# Substitutions in a nanobody directed at GldH

The starting design was a 113-residue nanobody modelled against the gliding motility lipoprotein GldH of Porphyromonas sp., where it lay across a patch of strands and their adjoining loops. All structures were computed rather than measured, and every statement about binding is a prediction drawn from the modelled interface.

Target sequence: MTFLSACQFLGSSATSWTMIEVDAQTFAQGKKISELILVEQGHRSYKIDLLVLHNNDTEQMSAKLDLAVESIQGKEIYHTTVPIVFAEKPGLWQKFGLVSHEVNVRLANPIYIDNPGLYRFSFAQSKAKGIQGITLIGFKLQE

Starting nanobody sequence: QVQLQESGGGLVQAGGSLRLSCAASGNTSGINIRGWYRQAPGKEREFVAAITRNGRTAYADSVKGRFTISRDNAKNTVYLQMNSLKPEDTAVYYCASSLNDYWGQGTQVTVSS

Modelled complex:
Amino acid sequence: MTFLSACQFLGSSATSWTMIEVDAQTFAQGKKISELILVEQGHRSYKIDLLVLHNNDTEQMSAKLDLAVESIQGKEIYHTTVPIVFAEKPGLWQKFGLVSHEVNVRLANPIYIDNPGLYRFSFAQSKAKGIQGITLIGFKLQE
Amino acid sequence: QVQLQESGGGLVQAGGSLRLSCAASGNTSGINIRGWYRQAPGKEREFVAAITRNGRTAYADSVKGRFTISRDNAKNTVYLQMNSLKPEDTAVYYCASSLNDYWGQGTQVTVSS
């Protein structure tokens, strides 16, 4: 059994990472993926950190993802387009035999959340189609 | 799919207490968050309380210190203990989970002065 971390002991405002496994084929075809999270404290802004895992099927050097956040009642409170940079050149990862690659992004615009509650974070490909090989999307809210 | 069933509502005098239950059935293995929302006549549905799988809780400002959310994992049930009830707590109370967008039938809570 893993002992609870010191962050939980301190009662800090940091939110744990949320990880969404992604079916790369249906996501490349435009399927939206989402997850509900609990925001424990309102009346504040949160920075958003994003983690994207992709495999060697990703041929583009960059892409844009749409992130939308809505309350569980259906009110959209935040929408942004996130630029993702995979590589400076296509196929570079295959030369090293790696099969899973990690991209980390801090979003430029924080999200203001007025009320504690359940919020749905949804990710989709921005207008462009065919970004292959995305296998996981993670995100974290940080005060 | 997951089915959610609310119970425990009723009529109570101001200052009284009620305990709501939300039982979950079906495949509950993916539920990370469970909670309560409420809707008074003519108003939008509003957040009341939620609890995560690892026991973290959140409350609407209007209920902090009066309401306590808890869970019994063996029974797949979440409870809302409502103390010091006020007439403005009168509403239909709905339970929610992280896996469902569906709202159940709810349970009526009526607080008389």

Residues are numbered sequentially along each chain, without an antibody numbering scheme. Ile33 in the nanobody's CDR1 rested on target Ile37, Leu38 and Leu118. In CDR2, Ala50, Thr52 and Ala58 gathered around target Leu38, while Arg56 formed a salt bridge with target Glu40. In CDR3, Ser98 lay against target Leu36, and Asp101 paired with target Arg120.

The framework also took part. Its aromatic residues Tyr37, Phe47 and Trp103 together covered target Ile72, Gln73 and the stretch from Pro116 to Leu118. Hydrogen bonds linked Tyr37 to the backbone of target Leu118, the Arg45 backbone to target Gln73, and Asp61 to target His43. Each variant was made from, and compared with, the best design so far, termed the incumbent.

## R34M

The CDR1 substitution R34M was expected to enhance affinity, and the variant became the incumbent. Neither arginine nor methionine kept a consistent contact with the target, so direct interactions did not explain the gain. An uncharged, hydrophobic side chain may have better supported the loop carrying neighbouring Ile33.

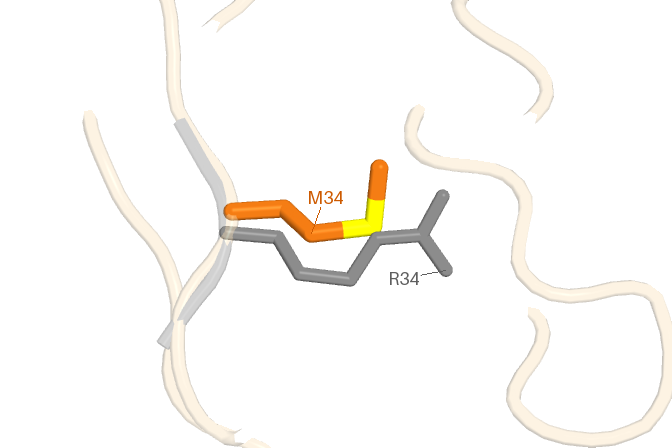
Close-up of R34M, with the old side chain in gray and the new in orange; target residues, blue in these views, are too distant to appear here. In every panel, a dashed line is a polar contact in that particular model; the text follows the consensus of the predictions, so the two can differ.

## R56S

With R56S in CDR2, predicted affinity was essentially unchanged, and the incumbent was kept. Arg56 had lain against target Glu40 and formed a salt bridge with it, whereas the short serine only grazed target Leu38 and Glu40. The ion pair therefore appeared dispensable, perhaps because the cost of desolvating the charges offset much of their attraction.

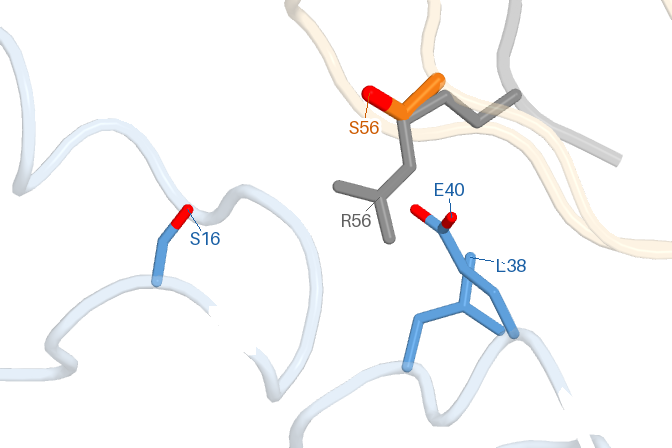
R56S beside target Ser16, Leu38 and Glu40.

## R56Y

The R56Y variant was predicted to bind more weakly and was set aside. Tyrosine gave up the salt bridge and leaned on target Ser13 and Glu40, while binder Asn32 gained a hydrogen bond to target Ser12. Since serine had removed the same charge without penalty, the likelier difficulty was accommodating a large, rigid ring.

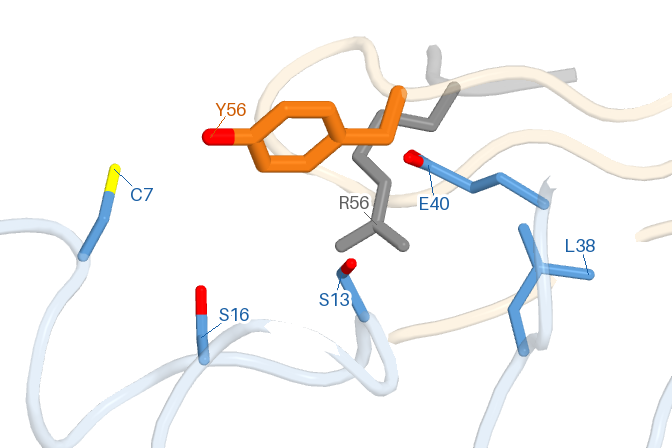
R56Y with nearby target residues, including Ser13, Leu38 and Glu40.

## I33L

A large reduction in affinity was expected from I33L in CDR1, which was not retained. Ile33 had fitted against target Ile37, Leu38 and Leu118, but the leucine variant could not be placed reliably on the target, leaving no new contacts to interpret. The two side chains match in size and differ in where they branch, which suggested that this hydrophobic patch was sensitive to shape.

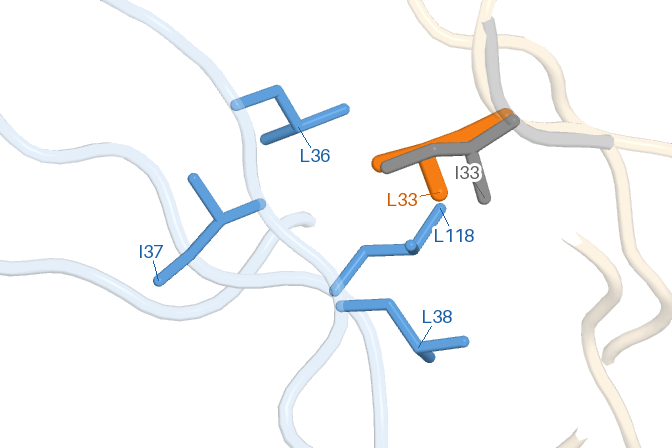
I33L, with the variant superimposed on the incumbent's pose, beside target Leu36, Ile37, Leu38 and Leu118.

## A58S

The CDR2 variant A58S was predicted to bind about as tightly as the incumbent and did not replace it. Serine preserved alanine's contacts with target Leu38 and Glu40 and added a hydrogen bond to the Glu40 backbone. Binder Thr52, however, lost its contact with target Leu38, so the gain and the loss may have cancelled.

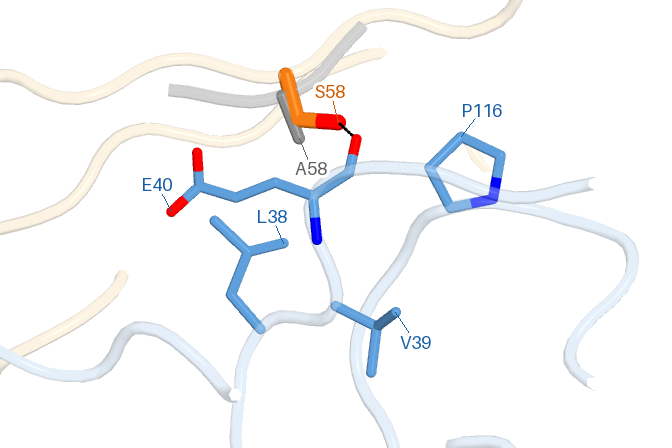
A58S among target Leu38, Val39, Glu40 and Pro116.

## R56E

Reversing a CDR2 charge with R56E was expected to reduce affinity, and arginine stayed. In place of the salt bridge, the new carboxylate sat close to that of target Glu40, and binder Thr52 came away from target Leu38. Repulsion between like charges would explain why glutamate carried a cost that neutral serine had not.

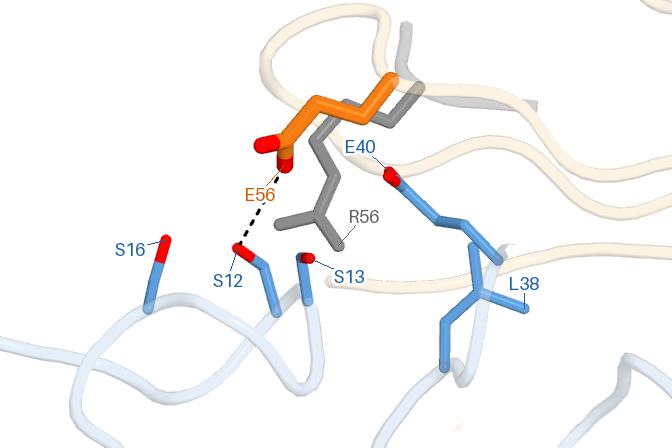
R56E near target Ser12, Ser13, Ser16, Leu38 and Glu40.

## S97Y

Weaker binding was predicted for S97Y in CDR3, and the variant was dropped. Ser97 had only brushed target Leu36 and Ile72, and tyrosine, for all its size, kept just a marginal contact with Leu36. Framework Tyr37 also ceased to rest on target Gln73. The ring thus seemed to disturb the surrounding interface while adding little of its own.

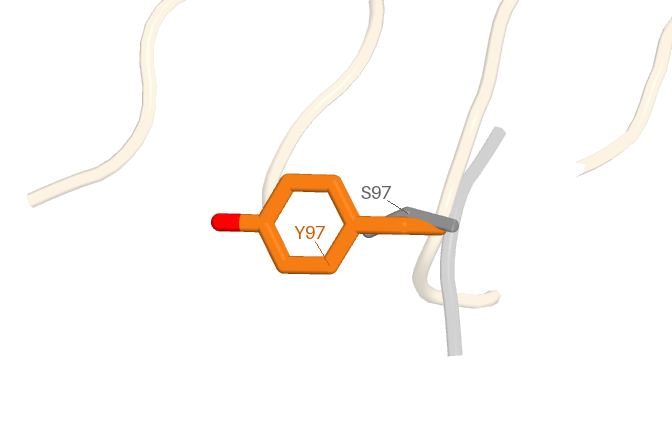
S97Y, with no target residue near enough to be drawn.

## I33V + T57I + A96L

The variant I33V + T57I + A96L, with one substitution in each CDR, was predicted to bind more tightly and became the incumbent. Val33 kept isoleucine's contact with target Leu118 but no longer reached Ile37 or Leu38. Ile57, like the threonine before it, only skimmed target Leu38 and Glu40. Leu96 settled against target Ile72, which alanine had scarcely reached, and framework Phe47 gained a contact with target Leu38.

Fuller hydrophobic packing by Leu96 was a plausible source of the gain, but this comparison could not apportion credit. All three substitutions were carried forward with R34M.

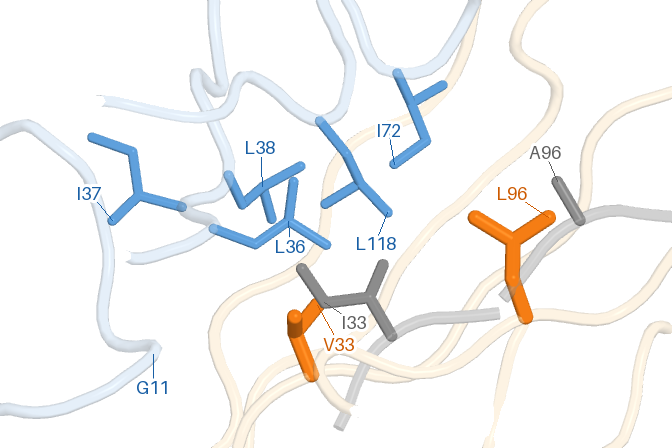
I33V and A96L with target residues including Ile37, Leu38, Ile72 and Leu118.

## S98V

In CDR3, S98V was expected to reduce affinity and was not adopted. Both serine and valine lay against target Leu36, so the more hydrophobic residue found no new partner, while binder Thr52 lost its contact with target Leu38. The branched side chain may have altered how the loops sat, although the lost contact alone was an incomplete explanation, having been tolerated in A58S.

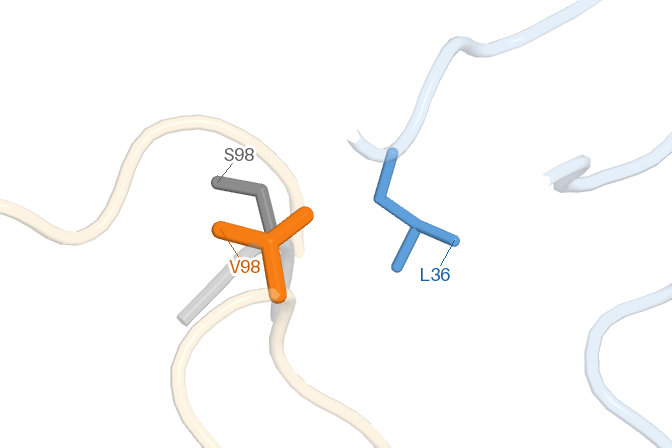
S98V next to target Leu36.

## R56H

R56H left the expected affinity about where it was, and the incumbent stood. In CDR2, Arg56 had been touching target Ser13 as well as pairing with Glu40. Histidine stayed against Glu40 and exchanged the salt bridge for a hydrogen bond. Together with the serine result, this suggested that a polar residue of small or moderate size could serve here without a full positive charge.

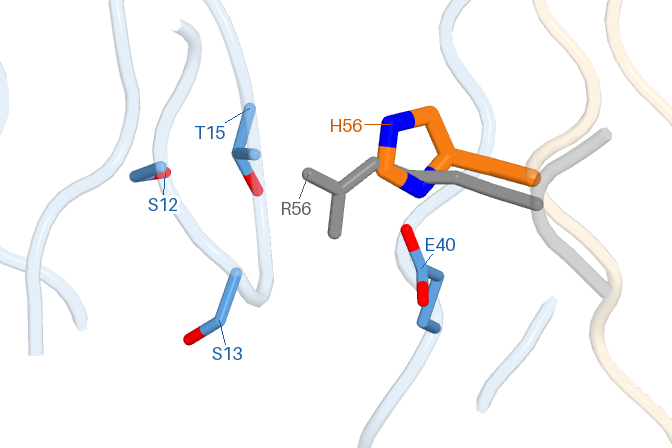
R56H alongside target Ser12, Ser13, Thr15 and Glu40.

## N32Y

No appreciable change in binding was predicted for N32Y in CDR1, so it was not carried forward. Asn32 had made only glancing contact with target Leu10 and Glu35. Tyrosine lay against target Glu35 and Leu36 and formed hydrogen bonds to Glu35 and the Leu36 backbone. The nanobody also shifted on the target, and that adjustment may have offset the value of the added contacts.

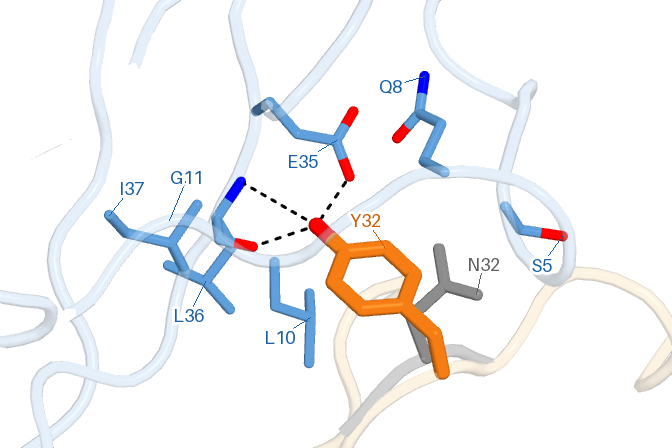
N32Y with surrounding target residues, including Leu10, Glu35, Leu36 and Ile37.

## A50E

The CDR2 variant A50E was predicted to bind far more weakly and was discarded. Ala50 had sat directly against target Leu38. With glutamate, the nanobody adopted a different pose, in which the new side chain contacted and hydrogen-bonded to target Val99 and Ser100. These contacts probably reflected displacement from the original site, where a long, charged side chain would have been hard to bury against leucine.

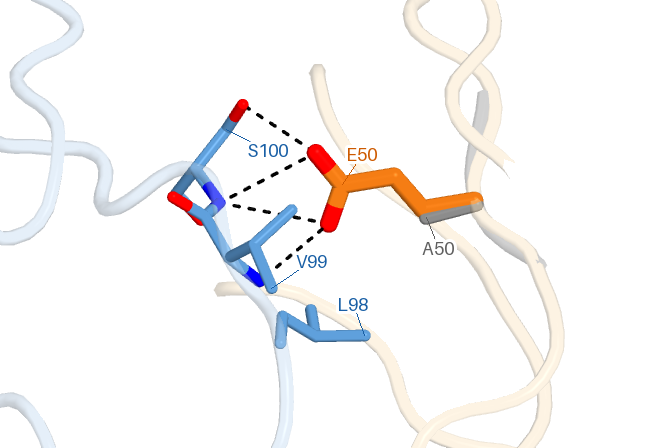
A50E, with the incumbent superimposed on the new pose, beside target Leu98, Val99 and Ser100.

## V33I

The reversion V33I was expected to enhance affinity, and this variant became the incumbent. Where valine had touched only target Leu118, isoleucine again spanned Ile37, Leu38 and Leu118. Its extra carbon apparently filled the patch well enough to outweigh the loss of packing between framework Tyr37 and target Leu118.

By isolating position 33, this variant also clarified the triple substitution. That earlier gain evidently came from T57I, A96L or both, and arose in spite of valine.

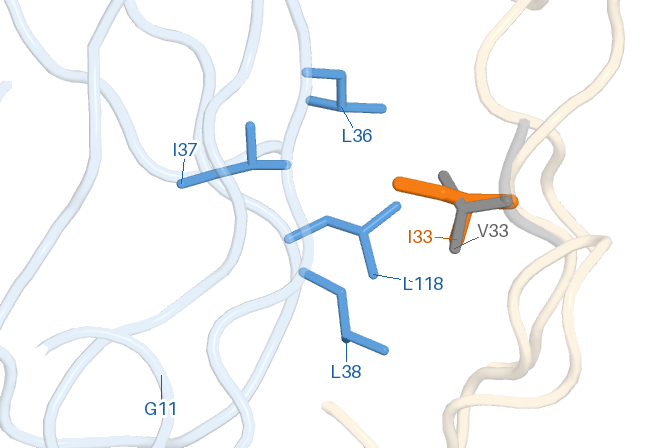
V33I with target Gly11, Leu36, Ile37, Leu38 and Leu118.

## A58E

Much weaker binding was predicted for A58E in CDR2, and alanine was retained. Ala58 had fitted against target Leu38 and Glu40, whereas the glutamate variant yielded no dependable binding arrangement. Given that serine had been tolerated, the likely causes were glutamate's greater length and its negative charge beside target Glu40.

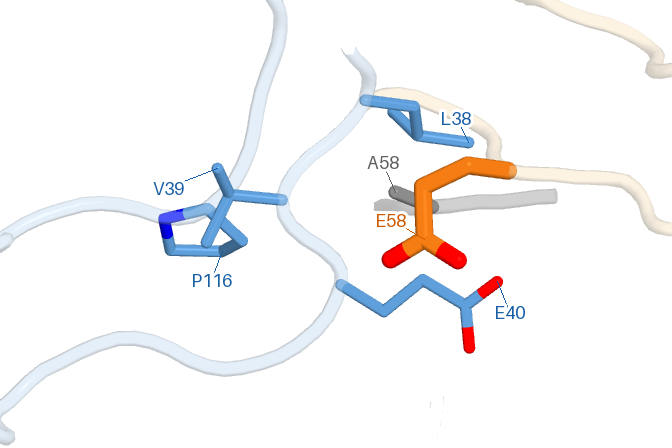
A58E with target Leu38, Val39, Glu40 and Pro116.

## I33E

Introducing I33E into CDR1 was expected to reduce affinity, leaving the incumbent in place. Glutamate still lay against target Ile37 and Leu118, but it traded packing on Leu38 for a hydrogen bond to that residue's backbone and brought its charge near target Glu35. The bond presumably could not repay the repulsion and lost hydrophobic contact. The contacts did not reveal why leucine had been more disruptive, though the two were tested in different incumbents.

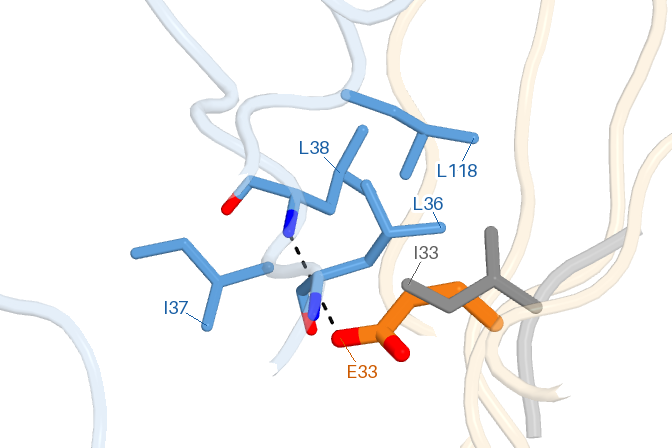
I33E beside target Leu36, Ile37, Leu38 and Leu118.

## The resulting design: R34M + T57I + A96L

The best design overall carried R34M + T57I + A96L, with the original isoleucine restored at position 33. It was predicted to bind far more tightly than the starting nanobody, and its interface was modelled with confidence.

Final nanobody sequence: QVQLQESGGGLVQAGGSLRLSCAASGNTSGINIMGWYRQAPGKEREFVAAITRNGRIAYADSVKGRFTISRDNAKNTVYLQMNSLKPEDTAVYYCLSSLNDYWGQGTQVTVSS

Most of the original contacts persisted. In CDR3, Leu96 now rested on target Leu118, rather than on Ile72 as when first introduced, while the starting interactions of Ser98 with target Leu36 and Asp101 with target Arg120 were no longer evident.

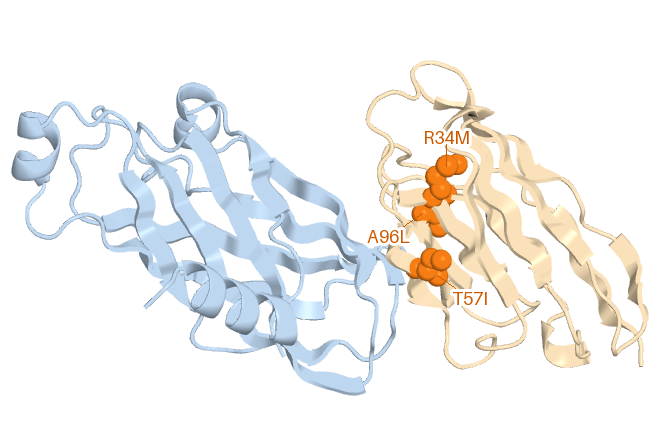
The whole final complex, with GldH in pale blue, the nanobody in pale orange and the side chains introduced by R34M + T57I + A96L as orange spheres.

## What GldH asks of a binder

The predictions favored closely fitted hydrophobic coverage of target Ile37, Leu38, Ile72 and Leu118. Isoleucine was the best residue tried at binder position 33, and small side chains suited the positions facing target Leu38: alanine at 50, and alanine or serine at 58. Met34 was preferred to arginine, apparently for indirect reasons, and Ile57 and Leu96 were favored as a pair whose separate contributions remained unknown. Framework Tyr37, Arg45, Phe47, Asp61 and Trp103 supplied packing and hydrogen bonds at both start and finish, although none was varied.

Polar contacts offered less room for predicted gain. Binder position 56 accepted arginine, histidine or serine, and added hydrogen bonds at 32 and 58 brought no net benefit. The predictions argued against leucine at 33, tyrosine at 56 or 97, and valine at 98. Most consistently, they disfavored glutamate at 33, 50, 56 and 58, all of which faced a hydrophobic stretch of the target or the acidic residues flanking it, Glu35 and Glu40.